# Shaping a nanobody against an anti-sigma factor antagonist

The surface covered by the nanobody was a largely helical face of an anti-sigma factor antagonist from the PVC group of bacteria. One stretch of this face mixed charged side chains with methionine, while the neighbouring stretch was rich in leucine, valine and isoleucine.

Target sequence: MKIEVRNESGVAIIKPDGRMDFNALSEFTGALNRSIQEGANKILIDFSSLEYMSSAGIRALMEGMKRLEPRHGVMAFCDLHPQIKELFEVVQLNKIFPIYSSEFEALDALMS

Starting nanobody: EVQLQESGGGLVQAGGSLRLSCAASGSISGIEMTGWYRQAPGKQREVVAVILDDDLTDYVDSVKGRFTISRDNAKNTVYLQMNSLKPEDTAVYYCNVIPDISGPAQEWGKGTLVTVSS

Folding the sequences together gives this model.
């Protein structure tokens, strides 16, 4: 799995490419933790190239969100593939996680 | 395959407290995520709280600070502690396993009714 990290308008954008399986999870968690340690307060996870997510992946997202709460940071998500999006809607994680249909919408919300 | 059964509902006055239980037919130590949901009359079912493992929790904004989800692996039970109850918390409450995208969907149980009187 490849992980792209970039910064745009004060937002750290993390884009995993491939599958979020057991081996790739530590790489994703490492990139996320490094961004937080470097002082990122606004983090966007772009899922447009993510083909698969497990419950361990969901755990990593929740842990990241909890780590940002004490410093009043925010984490948002965008571009979930249809299968993942449908699962989140059925269990209503989309009502707990700030999920947007596009990177543009997510950046707009985070920069407001 | 784990079956979940809700209990602990009842009638309570506004400002009161209630603890709901979600008993599993098997070990919950292998279930990674569990959630509580509620459905008020004439409304869609909505998520209330989720717990991953036994210590990572999150809540819908309307219940933050008032509700606490927890898990007791020894009793194979997930709990929802509801404090500072309001009439708008009146609903049938359900628990369910939140599957990953590779797992089977869990059927909903009958739930447990919570009625909060003013």
């Amino acid at each position: 799995m490849k992980i792209e990290v970039r910064n745009e308008s004060g937002v750290a954008i993390i884009k995993p490419d491939g599958r979020m399986d057991f081996n790739a999870l530590s790489e994703f968690t490492g990139a996320l933790n490094r961004s937080i340690q470097e002082g990122a307060n606004k983090i966007l996870i772009d899922f447009s190239s993510l083909e698969y997510m497990s419950s361990a992946g969901i755990r990593a997202l929740m842990e990241g969100m909890k780590r940002l709460e004490p410093r009043h940071g925010v984490m948002a998500f965008c571009d979930l593939h249809p299968q993942i999006k449908e699962l989140f809607e059925v269990v209503q994680l989309n009502k707990i996680f700030p999920i947007y249909s596009s990177e543009f919408e997510a950046l707009d919300a985070l920069m407001s | 395959e784990v079956q979940l059964q809700e209990s602990g509902g009842g009638l309570v006055q506004a400002g009161g407290s209630l603890r709901l239980s979600c008993a599993a037919s098997g070990s919950i130590s292998g279930i990674e995520m569990t959630g509580w949901y509620r459905q008020a009359p004439g409304k869609q079912r909505e998520v209330v709280a989720v717990i991953l493992d036994d210590d990572l929790t999150d809540y819908v904004d309307s219940v933050k600070g008032r509700f606490t989800i927890s898990r007791d692996n020894a009793k194979n039970t997930v709990y929802l502690q509801m404090n500072s109850l309001k009439p708008e918390d009146t609903a049938v409450y359900y628990c369910n396993v939140i599957p990953d995208i590779s797992g089977p969907a869990q059927e909903w149980g009958k739930g447990t009714l919570v009625t909060v009187s003013s």

All structures and binding effects described here were computed, and experiments would be needed to confirm them. Numbering is sequential along each chain rather than by an antibody scheme, and residues belong to the binder unless marked as the target's.

In the starting model, CDR2 lay over the charged stretch, where D53 paired with target R59 and L52 and L56 rested nearby. CDR3 reached target I84, L87 and V91, and E32 of CDR1 hydrogen-bonded to target S55. The framework also took part: Y37 bonded to the backbone of target V91, and the backbones of R45 and V47 to target Q92. Each step applied mutations chosen by a script to the template, meaning the best design so far.

## 1. D53S and P99H

The double mutant D53S/P99H scored below the starting design. D53 in CDR2 had formed a salt bridge with target R59, whereas P99 in CDR3 only grazed target L87 and V91. The variant could not be placed reliably on the target. Loss of the charge was a plausible cause, but replacing proline could also have altered the loop.

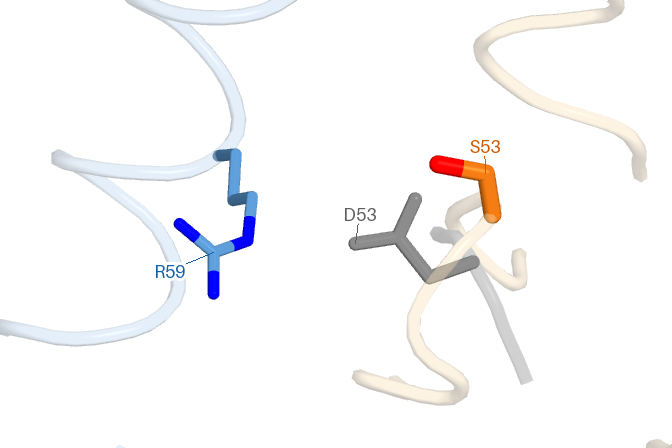
D53S beside target R59, with the old side chain in gray, the new one in orange and the target in blue. The close-ups each come from a single predicted structure, whose polar contacts are dashed; only those that persist from model to model count as bonds in the text.

## 2. P104L

With P104L in CDR3, the modelled interaction got stronger, and this design became the template. Proline had made no lasting contact, but leucine lay against target L87, probably burying more of that nonpolar surface. Elsewhere, D54 gained a salt bridge with target R59, while also approaching the like charge of target E63.

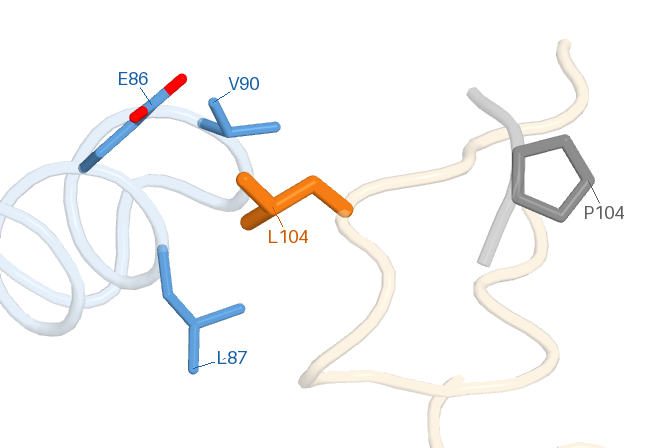
P104L near target E86, L87 and V90, with the old binder laid onto the new pose.

## 3. L52G, L56F and S102A

Together, L52G, L56F and S102A were far inferior by the score. Both CDR2 leucines had covered target R59 and M62, with L56 extending to target E63 and K66, while S102 in CDR3 merely brushed target Y52. No dependable complex emerged. Glycine may have left a cavity and phenylalanine may have crowded the helix, but their effects could not be separated.

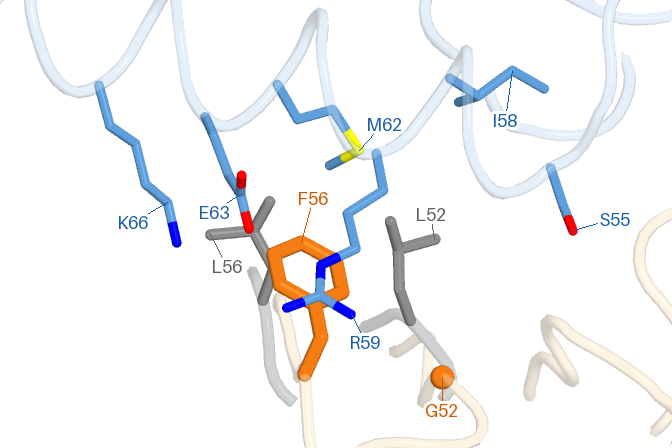
L56F and L52G with target S55, I58, R59, M62, E63 and K66.

## 4. M33G and I101E

The pair M33G and I101E underperformed the template badly in silico. M33 in CDR1 had sat at the fringe of target V91 and L93, and I101 in CDR3 against target S55, I58 and L87. The variant's placement was uncertain. A carboxylate would be costly to bury among those side chains, and glycine might have loosened CDR1.

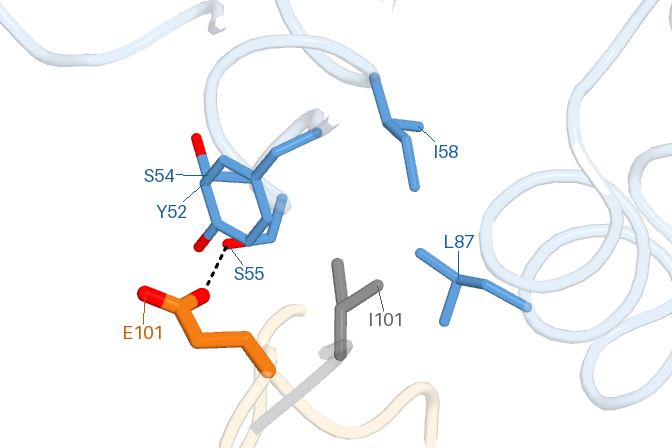
I101E among target Y52, S54, S55, I58 and L87.

## 5. V50T and L52Y

A design carrying V50T and L52Y was expected to be a much weaker binder. In the template's CDR2, V50 met target I96 and L52 met target R59 and M62. Both mutations introduced a hydroxyl where a purely nonpolar side chain had packed, a possible penalty that could not be checked because no reliable binding mode was found.

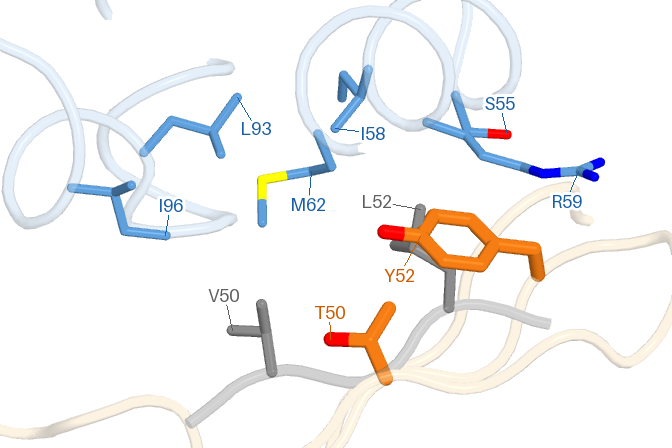
L52Y and V50T facing target S55, I58, R59, M62, L93 and I96.

## 6. G103Y

G103Y scored about level with the template and was not retained. Neither glycine nor tyrosine engaged the target consistently, suggesting that this CDR3 position had room for a large ring but offered it no partner.

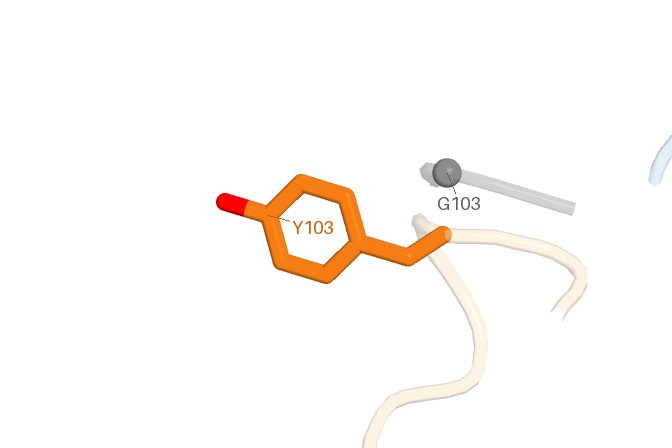
G103Y, with no target residue close enough to be drawn.

## 7. L56K

The single mutation L56K made the modelled interaction far weaker. Leucine had lain across target R59, M62, E63 and K66, whereas the lysine variant had no well-defined position on the target. Although target E63 offered a possible partner, the new positive charge was probably repelled by target R59 and K66 and was a poor cover for the methionine. A charged patch can still suit a hydrophobic residue, since arginine and lysine have long aliphatic stems.

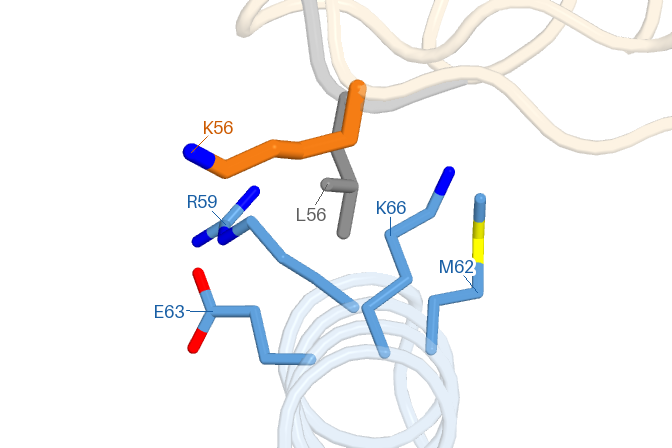
L56K against target R59, M62, E63 and K66.

## 8. E32N

E32N left the design essentially unchanged by the score, so the template stood. Glutamate had only skimmed target S55 in this template, while asparagine rested against it and formed a hydrogen bond. In CDR2, D55 replaced D54 in a salt bridge with target R59, and D54 was no longer close to target E63. The added bond brought no clear benefit, perhaps because it displaced similar bonds to water.

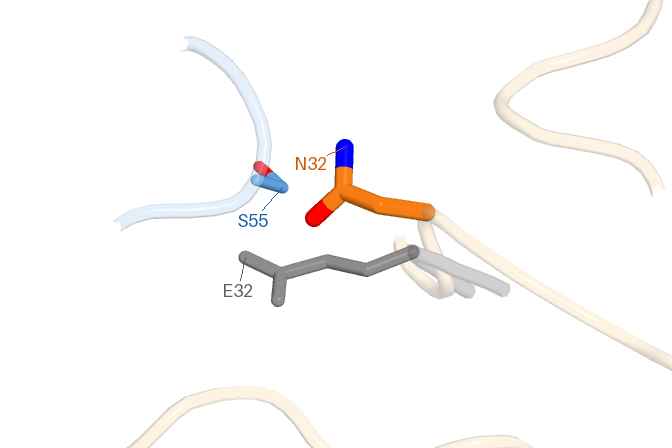
E32N next to target S55.

## 9. S102L

S102L performed on a par with the template in silico and was not carried forward. Leucine settled against target Y52 and S54, where serine had scarcely reached the former, but L56 lost its contact with target K66. The gain and the loss may have cancelled.

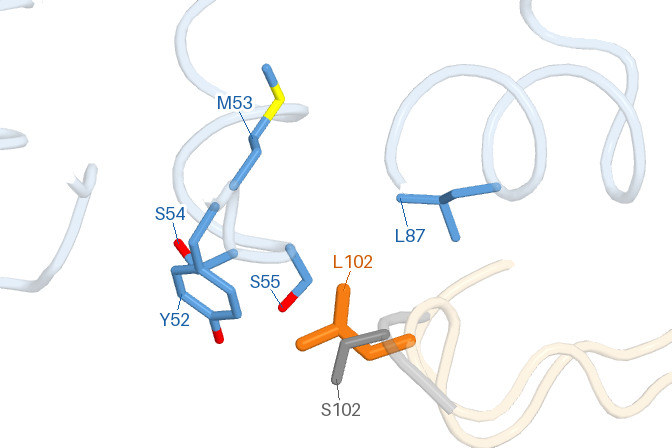
S102L with target Y52, M53, S54, S55 and L87.

## 10. E32Q, L52K and T57Q

The combination of E32Q, L52K and T57Q scored far below the template. E32 had been marginal at target S55, and T57 had bonded to target K66 through its backbone, which glutamine could in principle also do. Suspicion therefore fell on L52K, which put a positive charge where leucine had met target R59 and M62. Without a trustworthy model of the complex, this remained an inference.

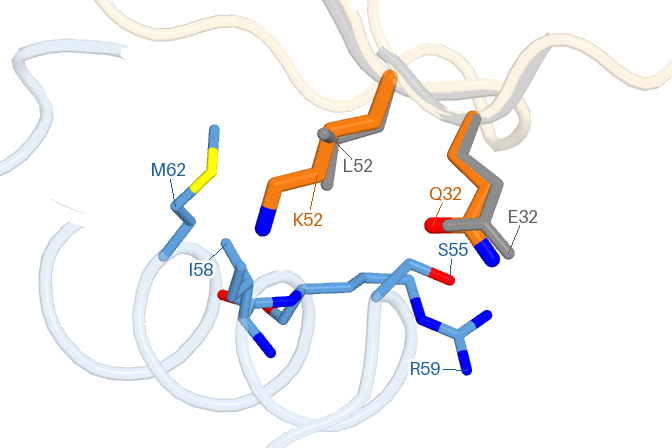
L52K and E32Q near target S55, I58, R59 and M62, with the variant laid onto the earlier design's pose.

## 11. D58L and S102D

D58L with S102D outperformed the template in silico, and both were carried forward. In CDR2, D58 had touched target I96, whereas leucine reached a hydrophobic cluster of target M62, I96 and F97. In CDR3, D102 lay against target S54 and S55 and hydrogen-bonded to the side chain and backbone of the latter. Aspartate is well suited to accepting such bonds at the start of a helix. Each mutation appeared to match its surroundings, so neither could be credited alone.

E32 also gained a salt bridge with target R59, and I98 reached target V90. Conversely, V50, L56 and I101 lost their packing with target I96, R59 and I58, respectively.

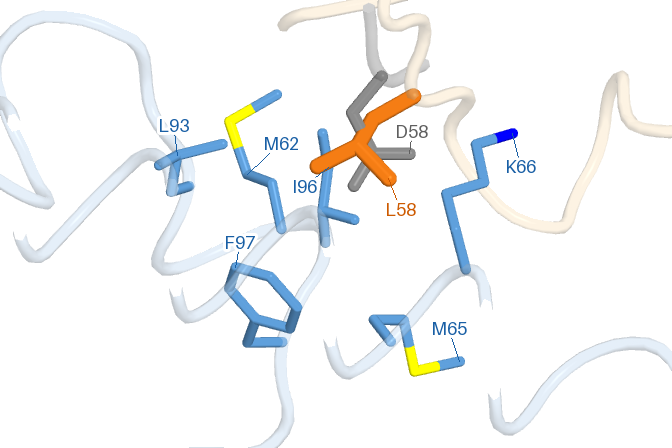
D58L among target M62, M65, K66, L93, I96 and F97.

## 12. V50D and I101A

After V50D and I101A, the design was expected to be a far weaker binder. V50 had been only lightly in touch with target M62 and V91, and I101 had rested on target S55. The variant yielded no credible arrangement. Aspartate may have been stranded beside nonpolar surface, and alanine may have been too small to support the CDR3 contact.

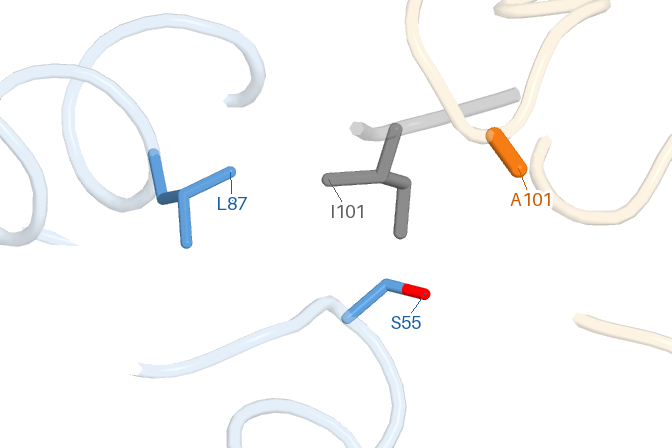
I101A near target S55 and L87, with the variant laid onto the earlier design's pose.

## 13. L52W, L56Y and I98F

The aromatic mutations L52W, L56Y and I98F proved inferior by the score. W52 kept leucine's partners and added target I58, while F98 stayed on target V90 and V91. Y56 left target E63 but hydrogen-bonded to target E69. However, the backbone bond from T57 to target K66 disappeared, as did a salt bridge between binder K64 and target E69. The larger rings may have made their contacts at their neighbours' expense.

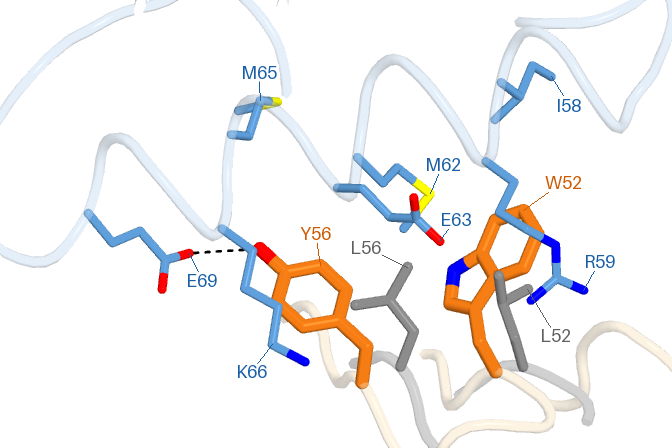
L56Y and L52W along target I58, R59, M62, E63, M65, K66 and E69.

## 14. L56H and L104I

The modelled interaction got weaker with L56H and L104I. Histidine retained target M62 and E63 but not K66, and isoleucine retained target L87 and V90 but not E86. I101 and D102 picked up contacts, yet E32 lost its salt bridge with target R59, and M33 and I98 drew away from target V91 and V90, respectively. The losses apparently outweighed the gains.

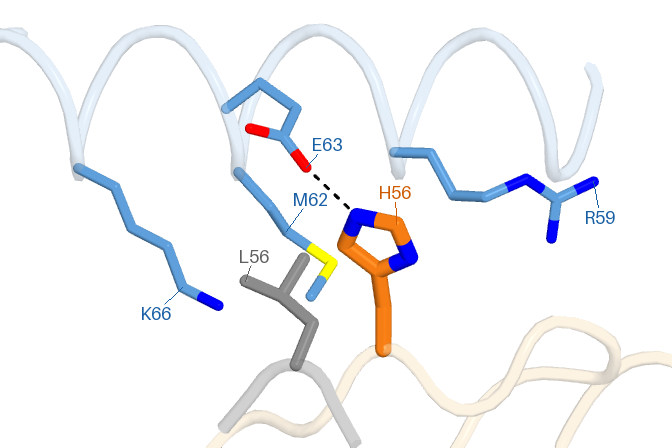
L56H beside target R59, M62, E63 and K66.

## 15. L56I, Y59I and Q106T

The triple mutant L56I/Y59I/Q106T underperformed in silico. I56 stayed on target M62 and E63 but no longer reached target K66. Position 59 in CDR2 gave up a faint contact with target I96, and position 106 in CDR3 remained at the edge of target V90. These small differences did not clearly explain the result.

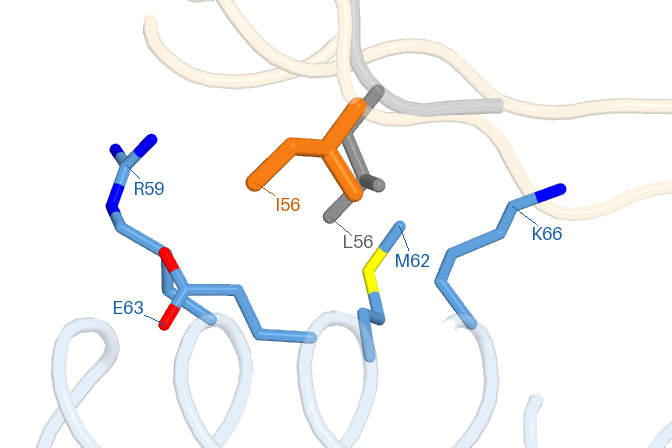
L56I with target R59, M62, E63 and K66.

## 16. D53A and D102E

D53A combined with D102E scored below the template. Alanine abolished the salt bridge from position 53 to target R59. The longer E102 kept the bond to the backbone of target S55 and gained one to target Y52, but lost the bond to the serine's side chain. L58 additionally reached target K66. Either mutation could have been responsible, although the result echoed the removal of D53 in step 1.

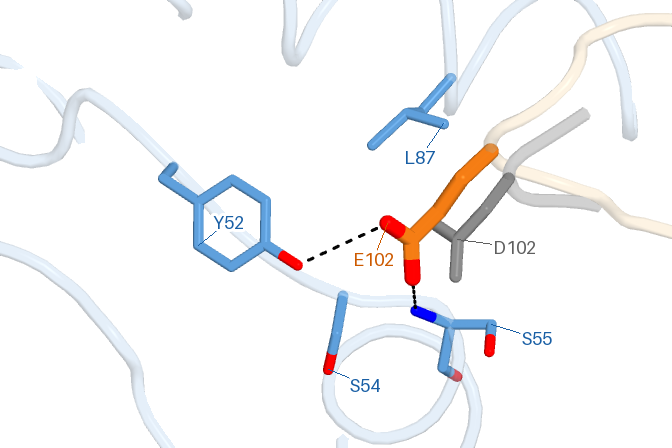
D102E near target Y52, S54, S55 and L87.

## 17. D54N, L56V and T57S

The CDR2 mutations D54N, L56V and T57S were jointly superior by the score and entered the template. N54 gave up a salt bridge with target R59, but turned a like-charge approach to target E63 into a hydrogen bond. V56 preserved leucine's contacts with target M62, E63 and K66, and S57 added a side-chain bond to target K66 alongside the backbone one.

Elsewhere, L58 reached target M65 and Q106 bonded to the backbone of target V90, while K64 parted from target E69 and I98 from target V90. Relieved repulsion and a closer fit plausibly contributed, though no mutation was tested alone.

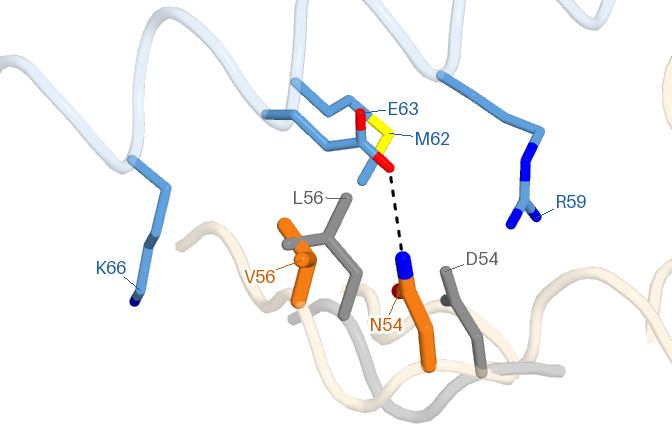
L56V and D54N facing target R59, M62, E63 and K66.

## What the target wants from a binder

The best design came from step 17 and scored far above the starting nanobody. It carried D54N, L56V, T57S, D58L, S102D and P104L.

Final sequence: EVQLQESGGGLVQAGGSLRLSCAASGSISGIEMTGWYRQAPGKQREVVAVILDNDVSLYVDSVKGRFTISRDNAKNTVYLQMNSLKPEDTAVYYCNVIPDIDGLAQEWGKGTLVTVSS

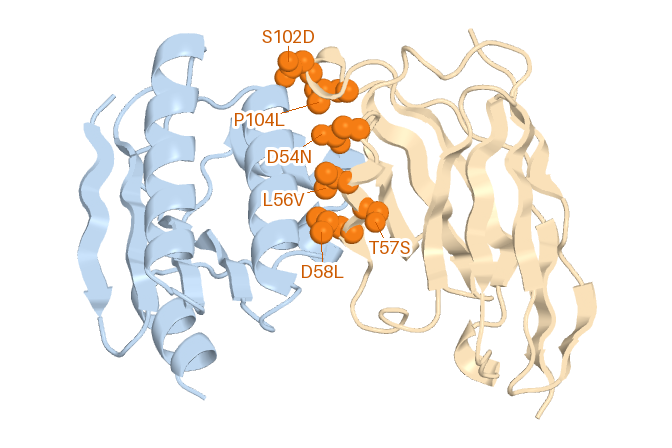
The final complex, with the target in pale blue, the binder in pale orange and the side chains that differ from the start as orange spheres.

The predictions favored aliphatic side chains over the target's nonpolar patches: L52 and V56 around target M62, L58 in the cluster of target M62, M65, I96 and F97, and I98, I101 and L104 along target L87, V90 and V91. Of the retained mutations, only P104L showed a benefit in isolation. Position 56 appeared sensitive to shape, since leucine and valine reached target K66 where isoleucine did not.

Around this core, the models favored matched polar partners: acidic E32 and D53 for target R59, neutral N54 for target E63, S57 for target K66, and the short carboxylate of D102 for target S55. The framework contacts of Y37, R45 and V47 with target V91 and Q92 were present at both start and end, but those positions were never varied.

The clearest thing to avoid, by these predictions, was lysine at position 56. Designs also fared worse when they removed D53, replaced L52 or I101, made V50 polar or put aromatic rings at position 56, although each of those changes came with others. Extra bulk at positions 102 and 103 was tolerated but brought no predicted gain.